Mutating a minibinder against a CULT domain protein

The target is a CULT domain-containing protein from Desulfocurvibacter africanus.

Target sequence: MVRLFGSLDTNARFSAHSECPLLRGAEECKSDWQAPAANAESIEDRKPRFLLCKTCLHRVTAENARTEVQGKHVHVFCNPYGLVFEIGCFGAAPGCAPLGLPSLEFTWFPGYEWQVGVCRGCRAHLGWRYIAVHGGEFYGLILANLVGE

Starting minibinder sequence: QPVFRMTLEEFREFLRRQPGLFRVYLRVINIRLDPGRTVEEAIDELSDEELQVIRQMIRIFPWRRARRQ

Predicted starting complex, target first:
């Protein structure tokens, strides 16, 4: 007998509503990503504008973490089920937790393995973490699942 | 037929024809099959509840569309 839901952490029951409940059974958020944003000692730049989880307003990433992958920040993909994802690429997303083991199968970014990425605050699906063989990483976050500030 | 409109038994057969999809699902949830068990055997033993869960999960996989000129 296969034990798909055995000793997974938490109640890994999955439900049919729009966020994917399988992703809710992931690890808990550690202390929130909340940097001391009021640290006046930073000289590099102004306080970053944050991008928040649309569902729970948890801080996921910041505008200054935007990056380009394959020459673009924004990528649009359609999966075989007709879902369209508009993805922004980010070099870091401390509020996004990757789940499970990386997979190369079907990846949208050749040379990158992917993991499902969820909000550390509410575990709503935010996108994917991508890991290159060369040790680089980025987060492909669904822009419709984020809100500014 | 869209996956979410299949009966659960039609979906089980869909998984049998696409065992790589089930392998990816197992990686996403970090589950290993028992030693010596095949993917095909595991698919045959899925409960209705398990089939429903898998059907929901694969909707968010970052699949490339197969392209053929």
């Amino acid at each position: 007998m296969v034990r798909l839901f055995g000793s997974l952490d938490t109640n890994a029951r999955f439900s049919a509503h729009s966020e994917c409940p399988l992703l809710r059974g992931a690890e808990e958020c550690k202390s929130d990503w909340q940097a001391p944003a009021a640290n006046a000692e930073s000289i590099e730049d102004r306080k970053p504008r944050f991008l928040l989880c649309k569902t729970c307003l948890h801080r996921v990433t910041a505008e200054n973490a935007r990056t380009e992958v394959q020459g673009k920040h924004v990528h649009v993909f359609c999966n075989p089920y007709g879902l369209v994802f508009e993805i922004g690429c980010f070099g870091a997303a401390p509020g996004c937790a990757p789940l499970g083991l990386p997979s190369l199968e079907f990846t949208w970014f050749p040379g990158y393995e992917w993991q499902v990425g969820v909000c550390r605050g509410c575990r709503a699906h935010l996108g994917w973490r991508y890991i290159a063989v060369h040790g680089g990483e980025f987060y492909g976050l669904i822009l419709a699942n984020l809100v500014g500030e | 037929q869209p996956v979410f409109r299949m009966t659960l038994e039609e979906f089980r057969e869909f998984l049998r024809r696409q065992p790589g999809l089930f392998r990816v699902y197992l990686r996403v949830i970090n589950i290993r099959l028992d030693p010596g068990r095949t993917v095909e055997e595991a698919i045959d033993e899925l409960s209705d509840e398990e089939l429903q869960v898998i059907r929901q999960m694969i909707r968010i996989f970052p699949w490339r569309r197969a392209r053929r000129q």

All structures and binding changes here are a computer model's predictions, not measurements.

The first design makes the mutation Ile31Leu in a binder loop, where the isoleucine rests against target Leu4. It comes out behind in the prediction, so the starting sequence remains the working design. The model cannot place this variant reliably. Both side chains are hydrophobic and equal in size, so the position of the branch may matter.

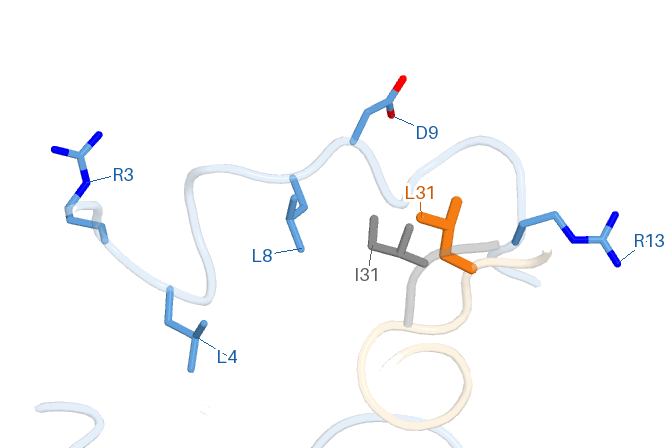
Ile31Leu near target Arg3, Leu4 and Leu8, with the old side chain gray, the new one orange and target residues blue. Each close-up shows one of several predicted models, with close polar atoms joined by dashes; the text goes by what most predictions agree on, which may be fewer bonds.

Glu50Met and Met57Val come together in binder helix 4, where Glu50 lies against target Phe5 and Met57 against target Leu22 and Leu23. The prediction is essentially unchanged, and neither is kept. The binder shifts: Met50 meets target Leu4, Val57 only grazes target Phe14, and binder Val28 reaches target Val116. Hydrophobic gains and losses may cancel.

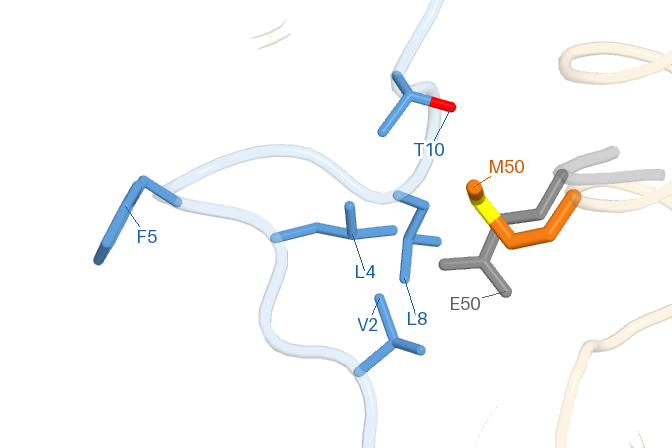
Glu50Met near target Leu4, Phe5 and Leu8.

Gln56Lys changes a helix 4 residue with no steady target contact. It is predicted to be tolerated, without gain, and the working design stands. The lysine brushes target Thr10, while binder Tyr25 and Ile54 replace Ile31 against target Leu4. The added charge apparently finds no useful partner.

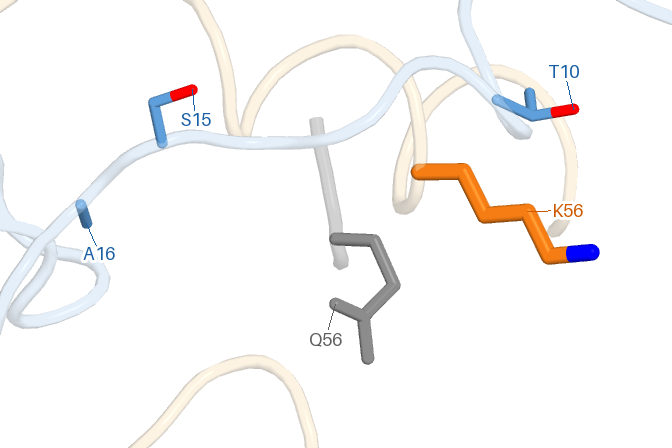
Gln56Lys near target Thr10, Ser15 and Ala16.

Next come Ile29Val and Arg59Gly. Ile29, in binder helix 2, lightly touches target Leu4, Leu8 and Phe14, and Arg59, in helix 4, hydrogen bonds through its backbone to target Asn79. This design comes out level and is set aside. Val29 has no steady contact, but Gly59 keeps the hydrogen bond, which needs no side chain. That may explain why so drastic a truncation passes.

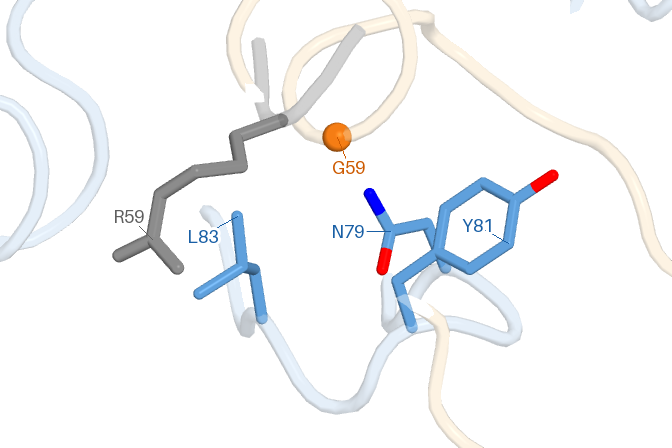
Arg59Gly near target Asn79, Tyr81 and Leu83.

Ile29Arg replaces the same lightly engaged isoleucine, alongside Arg55Lys at a helix 4 position with no steady target contact. The pair comes out ahead in the prediction and becomes the working design. Arg29 has no stable partner, and Lys55 just reaches target Tyr81. As the binder shifts, its Ile58 gains a backbone hydrogen bond to target Asn79 and contact with Pro80, and its Arg59 meets target Leu83, though its Pro62 loses a hydrogen bond to target Trp108. The benefit may lie in this repositioning, and neither mutation can be credited alone.

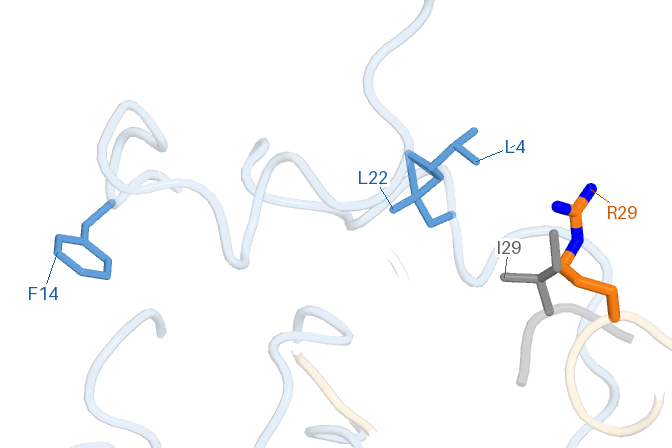
Ile29Arg near target Leu4, Phe14 and Leu22.

Arg59Leu and Ile60Leu alter neighbors in helix 4. Arg59 now hydrogen bonds to target Asn79 and Tyr81 and leans on Leu83, while Ile60 sits against target Leu23, Val116 and His125, its backbone bonded to Trp128. The pair is predicted to be damaging and is dropped. No dependable binding arrangement emerges. Since an earlier design tolerates glycine at 59, reshaping the closely surrounded Ile60 is a plausible but unproven cause.

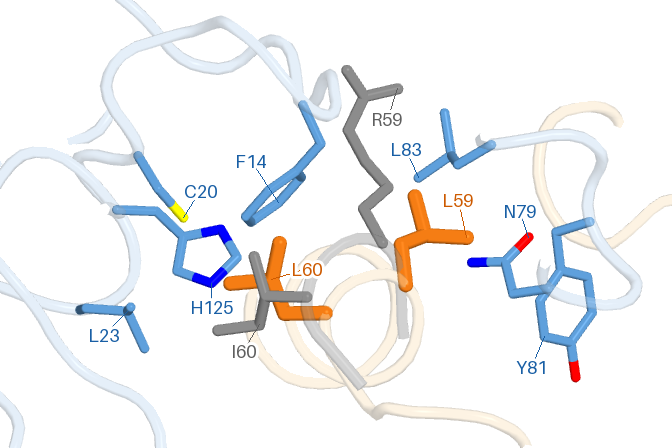
Arg59Leu and Ile60Leu near target Leu23, Asn79, Tyr81, Leu83 and His125.

Lys55Ser shortens the binder lysine that grazes target Tyr81. It falls behind in the prediction, so lysine stays. Ser55 meets target Phe5, and binder Pro62 regains its hydrogen bond, but binder Ile58 loses target Asn79 and Pro80, and binder Phe4 leaves target Tyr81. A long side chain at 55 may help position the binder against this patch.

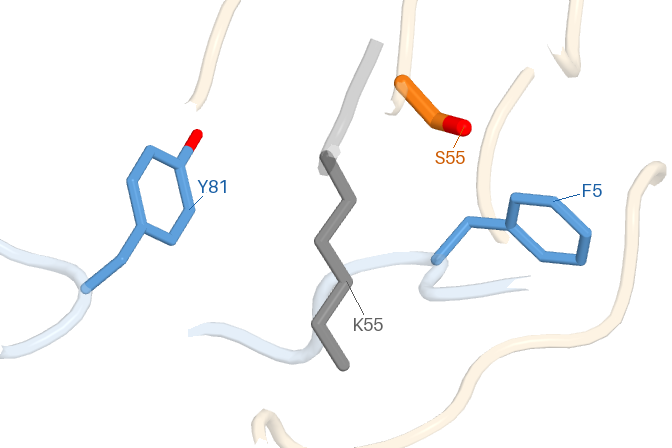
Lys55Ser near target Phe5 and Tyr81.

Val3Phe enlarges a residue in the binder's N-terminal loop that touches target Pro80 and Tyr81. The mutation is predicted to be advantageous and joins the working design. Phe3 lies against Tyr81, and binder Pro62 recovers its hydrogen bond to target Trp108. The broader aromatic surface probably suits the tyrosine ring, enough to outweigh losing binder Arg23's salt bridge to target Glu105 and binder Ile58's contacts with target Asn79 and Pro80.

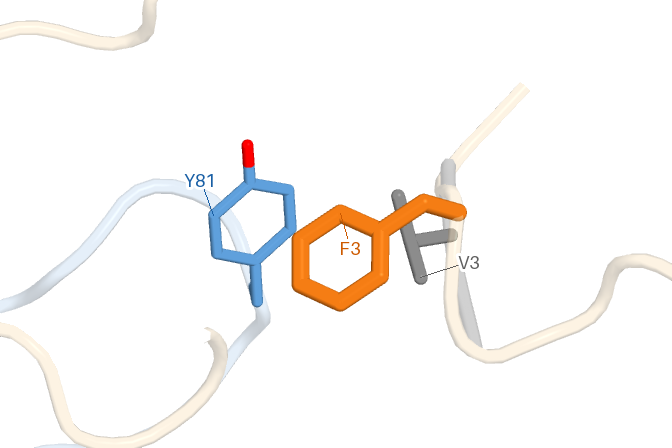
Val3Phe beside target Tyr81, with the old binder laid onto the new pose.

Val28Leu is paired with Trp63Tyr. Val28, in helix 2, contacts target Trp114. Trp63, in the binder's C-terminal loop, touches target Asn79, Pro80, Tyr81 and Phe106, with a backbone hydrogen bond to Trp108. The design comes out far behind in the prediction and is discarded. Its placement on the target is uncertain, and either a bulkier residue at 28 or a smaller ring at 63 could be responsible.

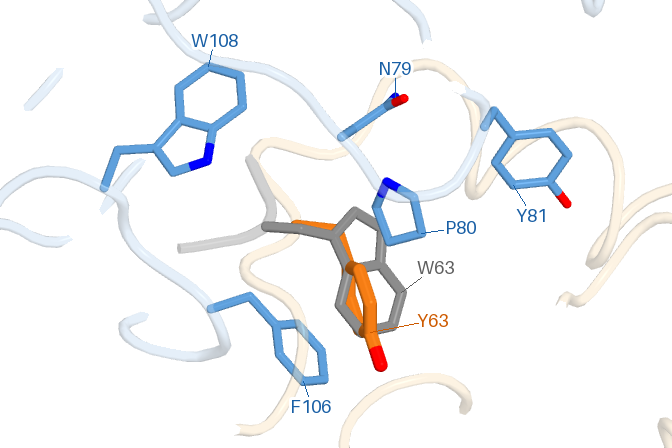
Trp63Tyr near target Asn79, Pro80, Tyr81, Phe106 and Trp108.

Val28Leu alone changes just the valine against target Trp114. It is predicted to be severely damaging, and valine is retained. Leu28 contacts target Phe14 instead, and the binder moves, gaining some contacts elsewhere while its Phe4 loses target Tyr81. The site seems to need a compact hydrophobic shape. This mutation could explain the preceding loss by itself, leaving the effect of Trp63Tyr unknown.

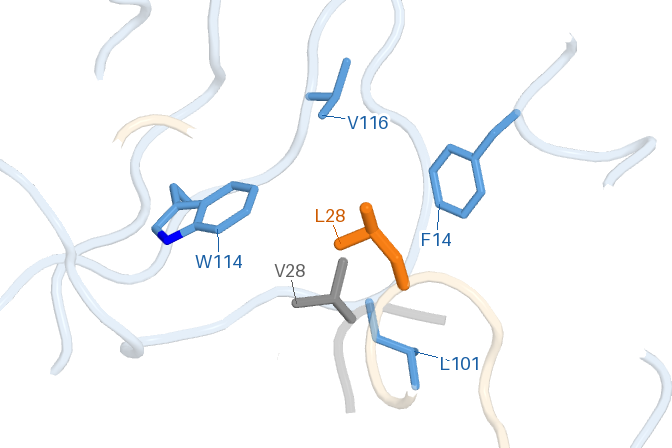
Val28Leu near target Phe14, Leu101, Trp114 and Val116.

Arg27Lys changes a helix 2 residue that lies along target Leu101 and Pro102, bonding backbone to backbone with Leu101 and also hydrogen bonding to the Pro102 backbone. The prediction hardly moves, and arginine stays. Lysine keeps the Leu101 interactions but loses Pro102, suggesting that another long, flexible, positive side chain supplies most of what is needed.

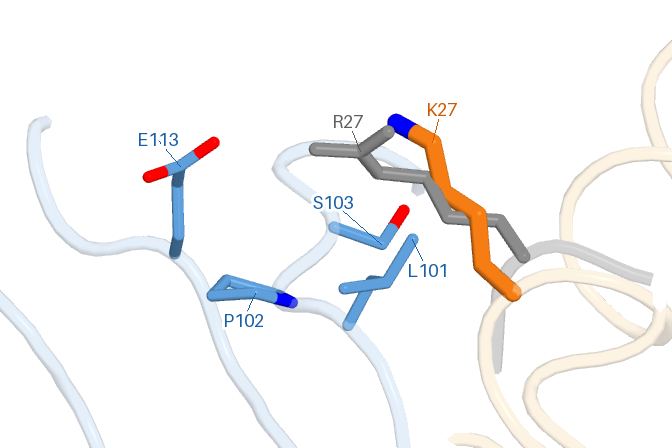
Arg27Lys near target Leu101, Pro102, Ser103 and Glu113.

Val28Asn and Ile31Trp replace the binder valine against target Trp114 and the loop isoleucine that now only skims target Arg3. Together they are predicted to be highly damaging and are rejected. In a shifted pose, Trp31 reaches target Phe5 and Leu8, while Asn28 makes only glancing contact with target Leu99, Gly100, Trp114 and Val116. A polar amide probably suits this hydrophobic patch poorly, though the bulky tryptophan may share the blame.

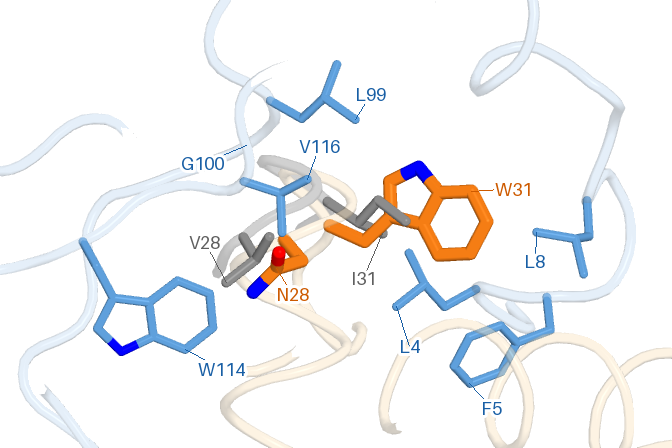
Val28Asn and Ile31Trp near target Phe5, Leu8, Trp114 and Val116.

In helix 4, Glu50Gln changes a residue now barely reaching target Val2, and Arg59Glu reverses the charge of one that touches target Leu83 and bonds to Asn79. The pair comes out behind in the prediction and is not kept. Gln50 meets target Leu8, and Glu59 preserves the backbone hydrogen bond but loses Leu83, while binder Phe4 leaves target Tyr81. Looser packing here may contribute, but the mutations cannot be separated.

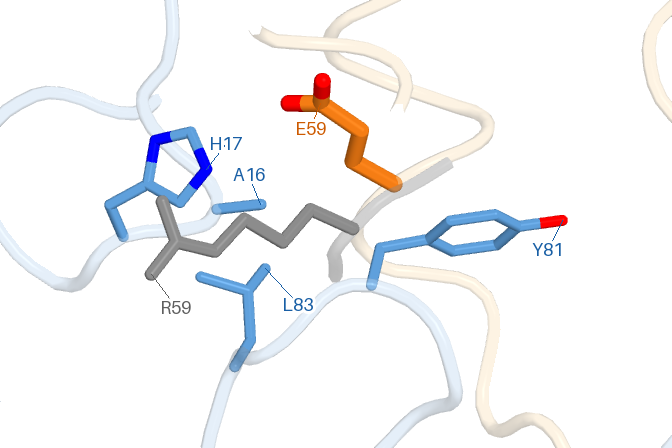
Arg59Glu near target His17, Tyr81 and Leu83.

Arg27Ile puts a branched hydrophobic residue in place of the binder arginine along target Leu101 and Pro102. The prediction puts it far behind, leaving the working design as it is. The model finds no convincing placement. Isoleucine lacks the reach and charge that arginine and lysine share, and either could matter.

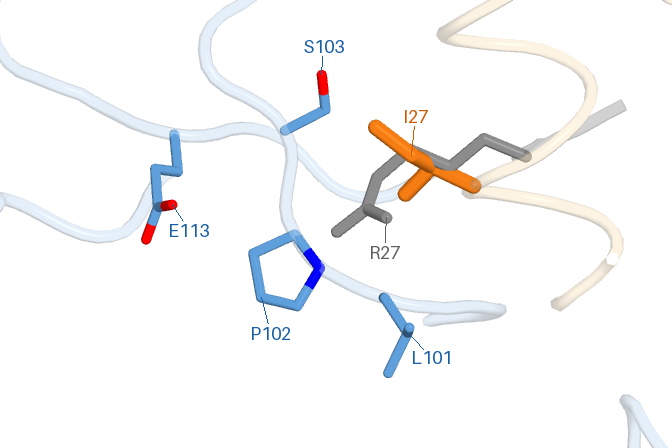
Arg27Ile near target Leu101, Pro102, Ser103 and Glu113.

Arg27Phe offers an aromatic ring to the same target Leu101 and Pro102. It is predicted to be very damaging and is dropped. Again the binder cannot be placed with confidence. Taken together, the variants suggest that position 27 needs flexibility and positive charge more than hydrophobic bulk.

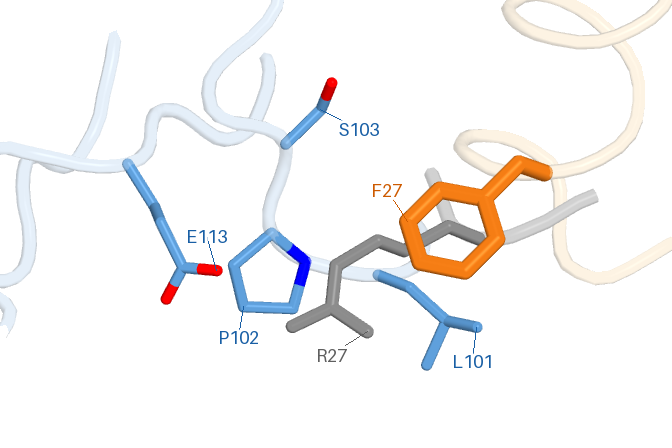
Arg27Phe near target Leu101, Pro102, Ser103 and Glu113.

Arg64Leu and Arg67Trp alter the binder's C-terminal loop. Arg64 bonds backbone to backbone with target Phe106 and lies against it and Thr107, whereas Arg67 has no steady contact. The design lands far behind in the prediction, so both arginines remain. No trustworthy complex is modelled. Disturbing Arg64 is the more obvious explanation, although neither mutation is tested alone.

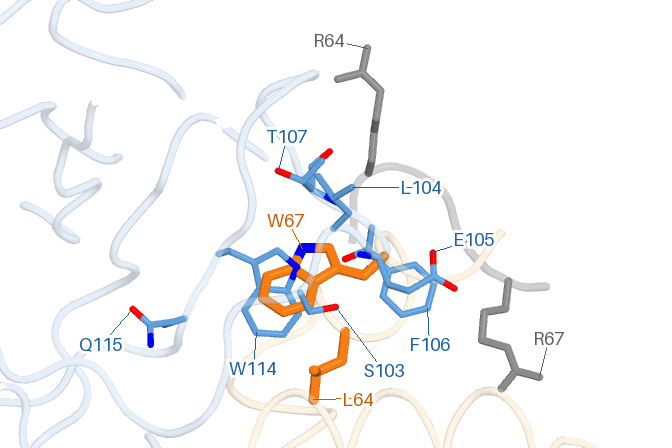
Arg64Leu and Arg67Trp near target Glu105, Phe106 and Thr107, with the variant laid onto the earlier design's pose.

Pro2Leu and Val24Ala change an N-terminal proline that brushes target Tyr81 and a helix 2 valine against target Glu105. The pair is predicted to be advantageous and becomes the working design. Leu2 has no steady contact, while Ala24 touches both target Glu105 and Trp114. Binder Arg23 regains its salt bridge to Glu105 and binder Phe3 reaches target Pro80, although binder Phe4 loses target Tyr81 and binder Pro62 its hydrogen bond. Alanine may let the helix sit closer, but its effect is not isolated.

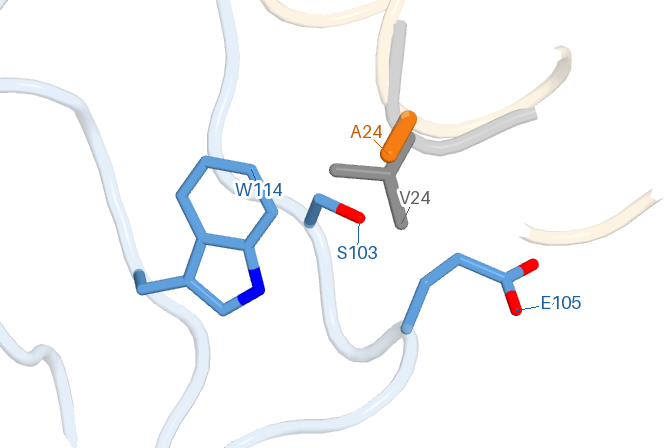
Val24Ala near target Ser103, Glu105 and Trp114, with the old binder laid onto the new pose.

This is the best design overall, carrying Pro2Leu, Val3Phe, Val24Ala, Ile29Arg and Arg55Lys. It comes out far ahead of the start in the prediction, with a confidently modelled interface.

Final sequence: QLFFRMTLEEFREFLRRQPGLFRAYLRVRNIRLDPGRTVEEAIDELSDEELQVIKQMIRIFPWRRARRQ

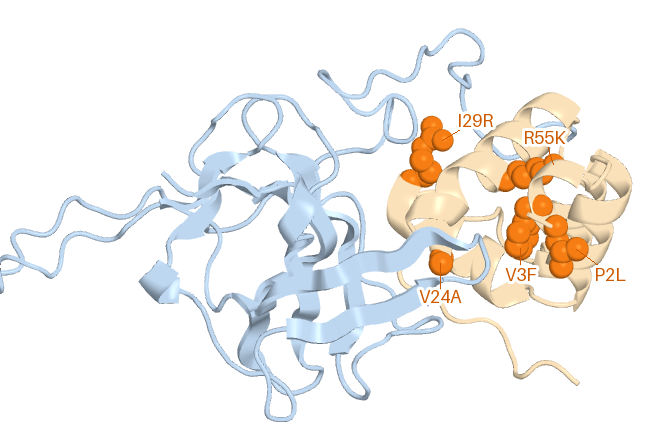
The final complex, with the target pale blue, the binder pale orange and side chains that differ from the start as orange spheres.

Against this target, the predictions favor compact hydrophobic residues on helix 2, with valine at binder position 28, and possibly alanine at 24, facing target Trp114. They favor arginine or lysine at 27 along target Leu101, an aromatic ring at 3 against target Tyr81, and lysine over serine at 55. Binder Arg23 supplies a salt bridge to target Glu105.

The other main modelled contacts come from binder Ile60, Phe61, Pro62 and Trp63, whose hydrophobic side chains cover a target surface rich in aromatics, including Phe106, Trp108, Trp114 and Trp128. Backbone hydrogen bonds from binder positions 59, 60 and 63 secure this stretch, though its side-chain preferences are not tested singly. The predictions argue against leucine at 28 or 31 and hydrophobic replacements at 27 and, less certainly, against a polar residue at 28 or swapping Ile60 or Arg64 for leucine.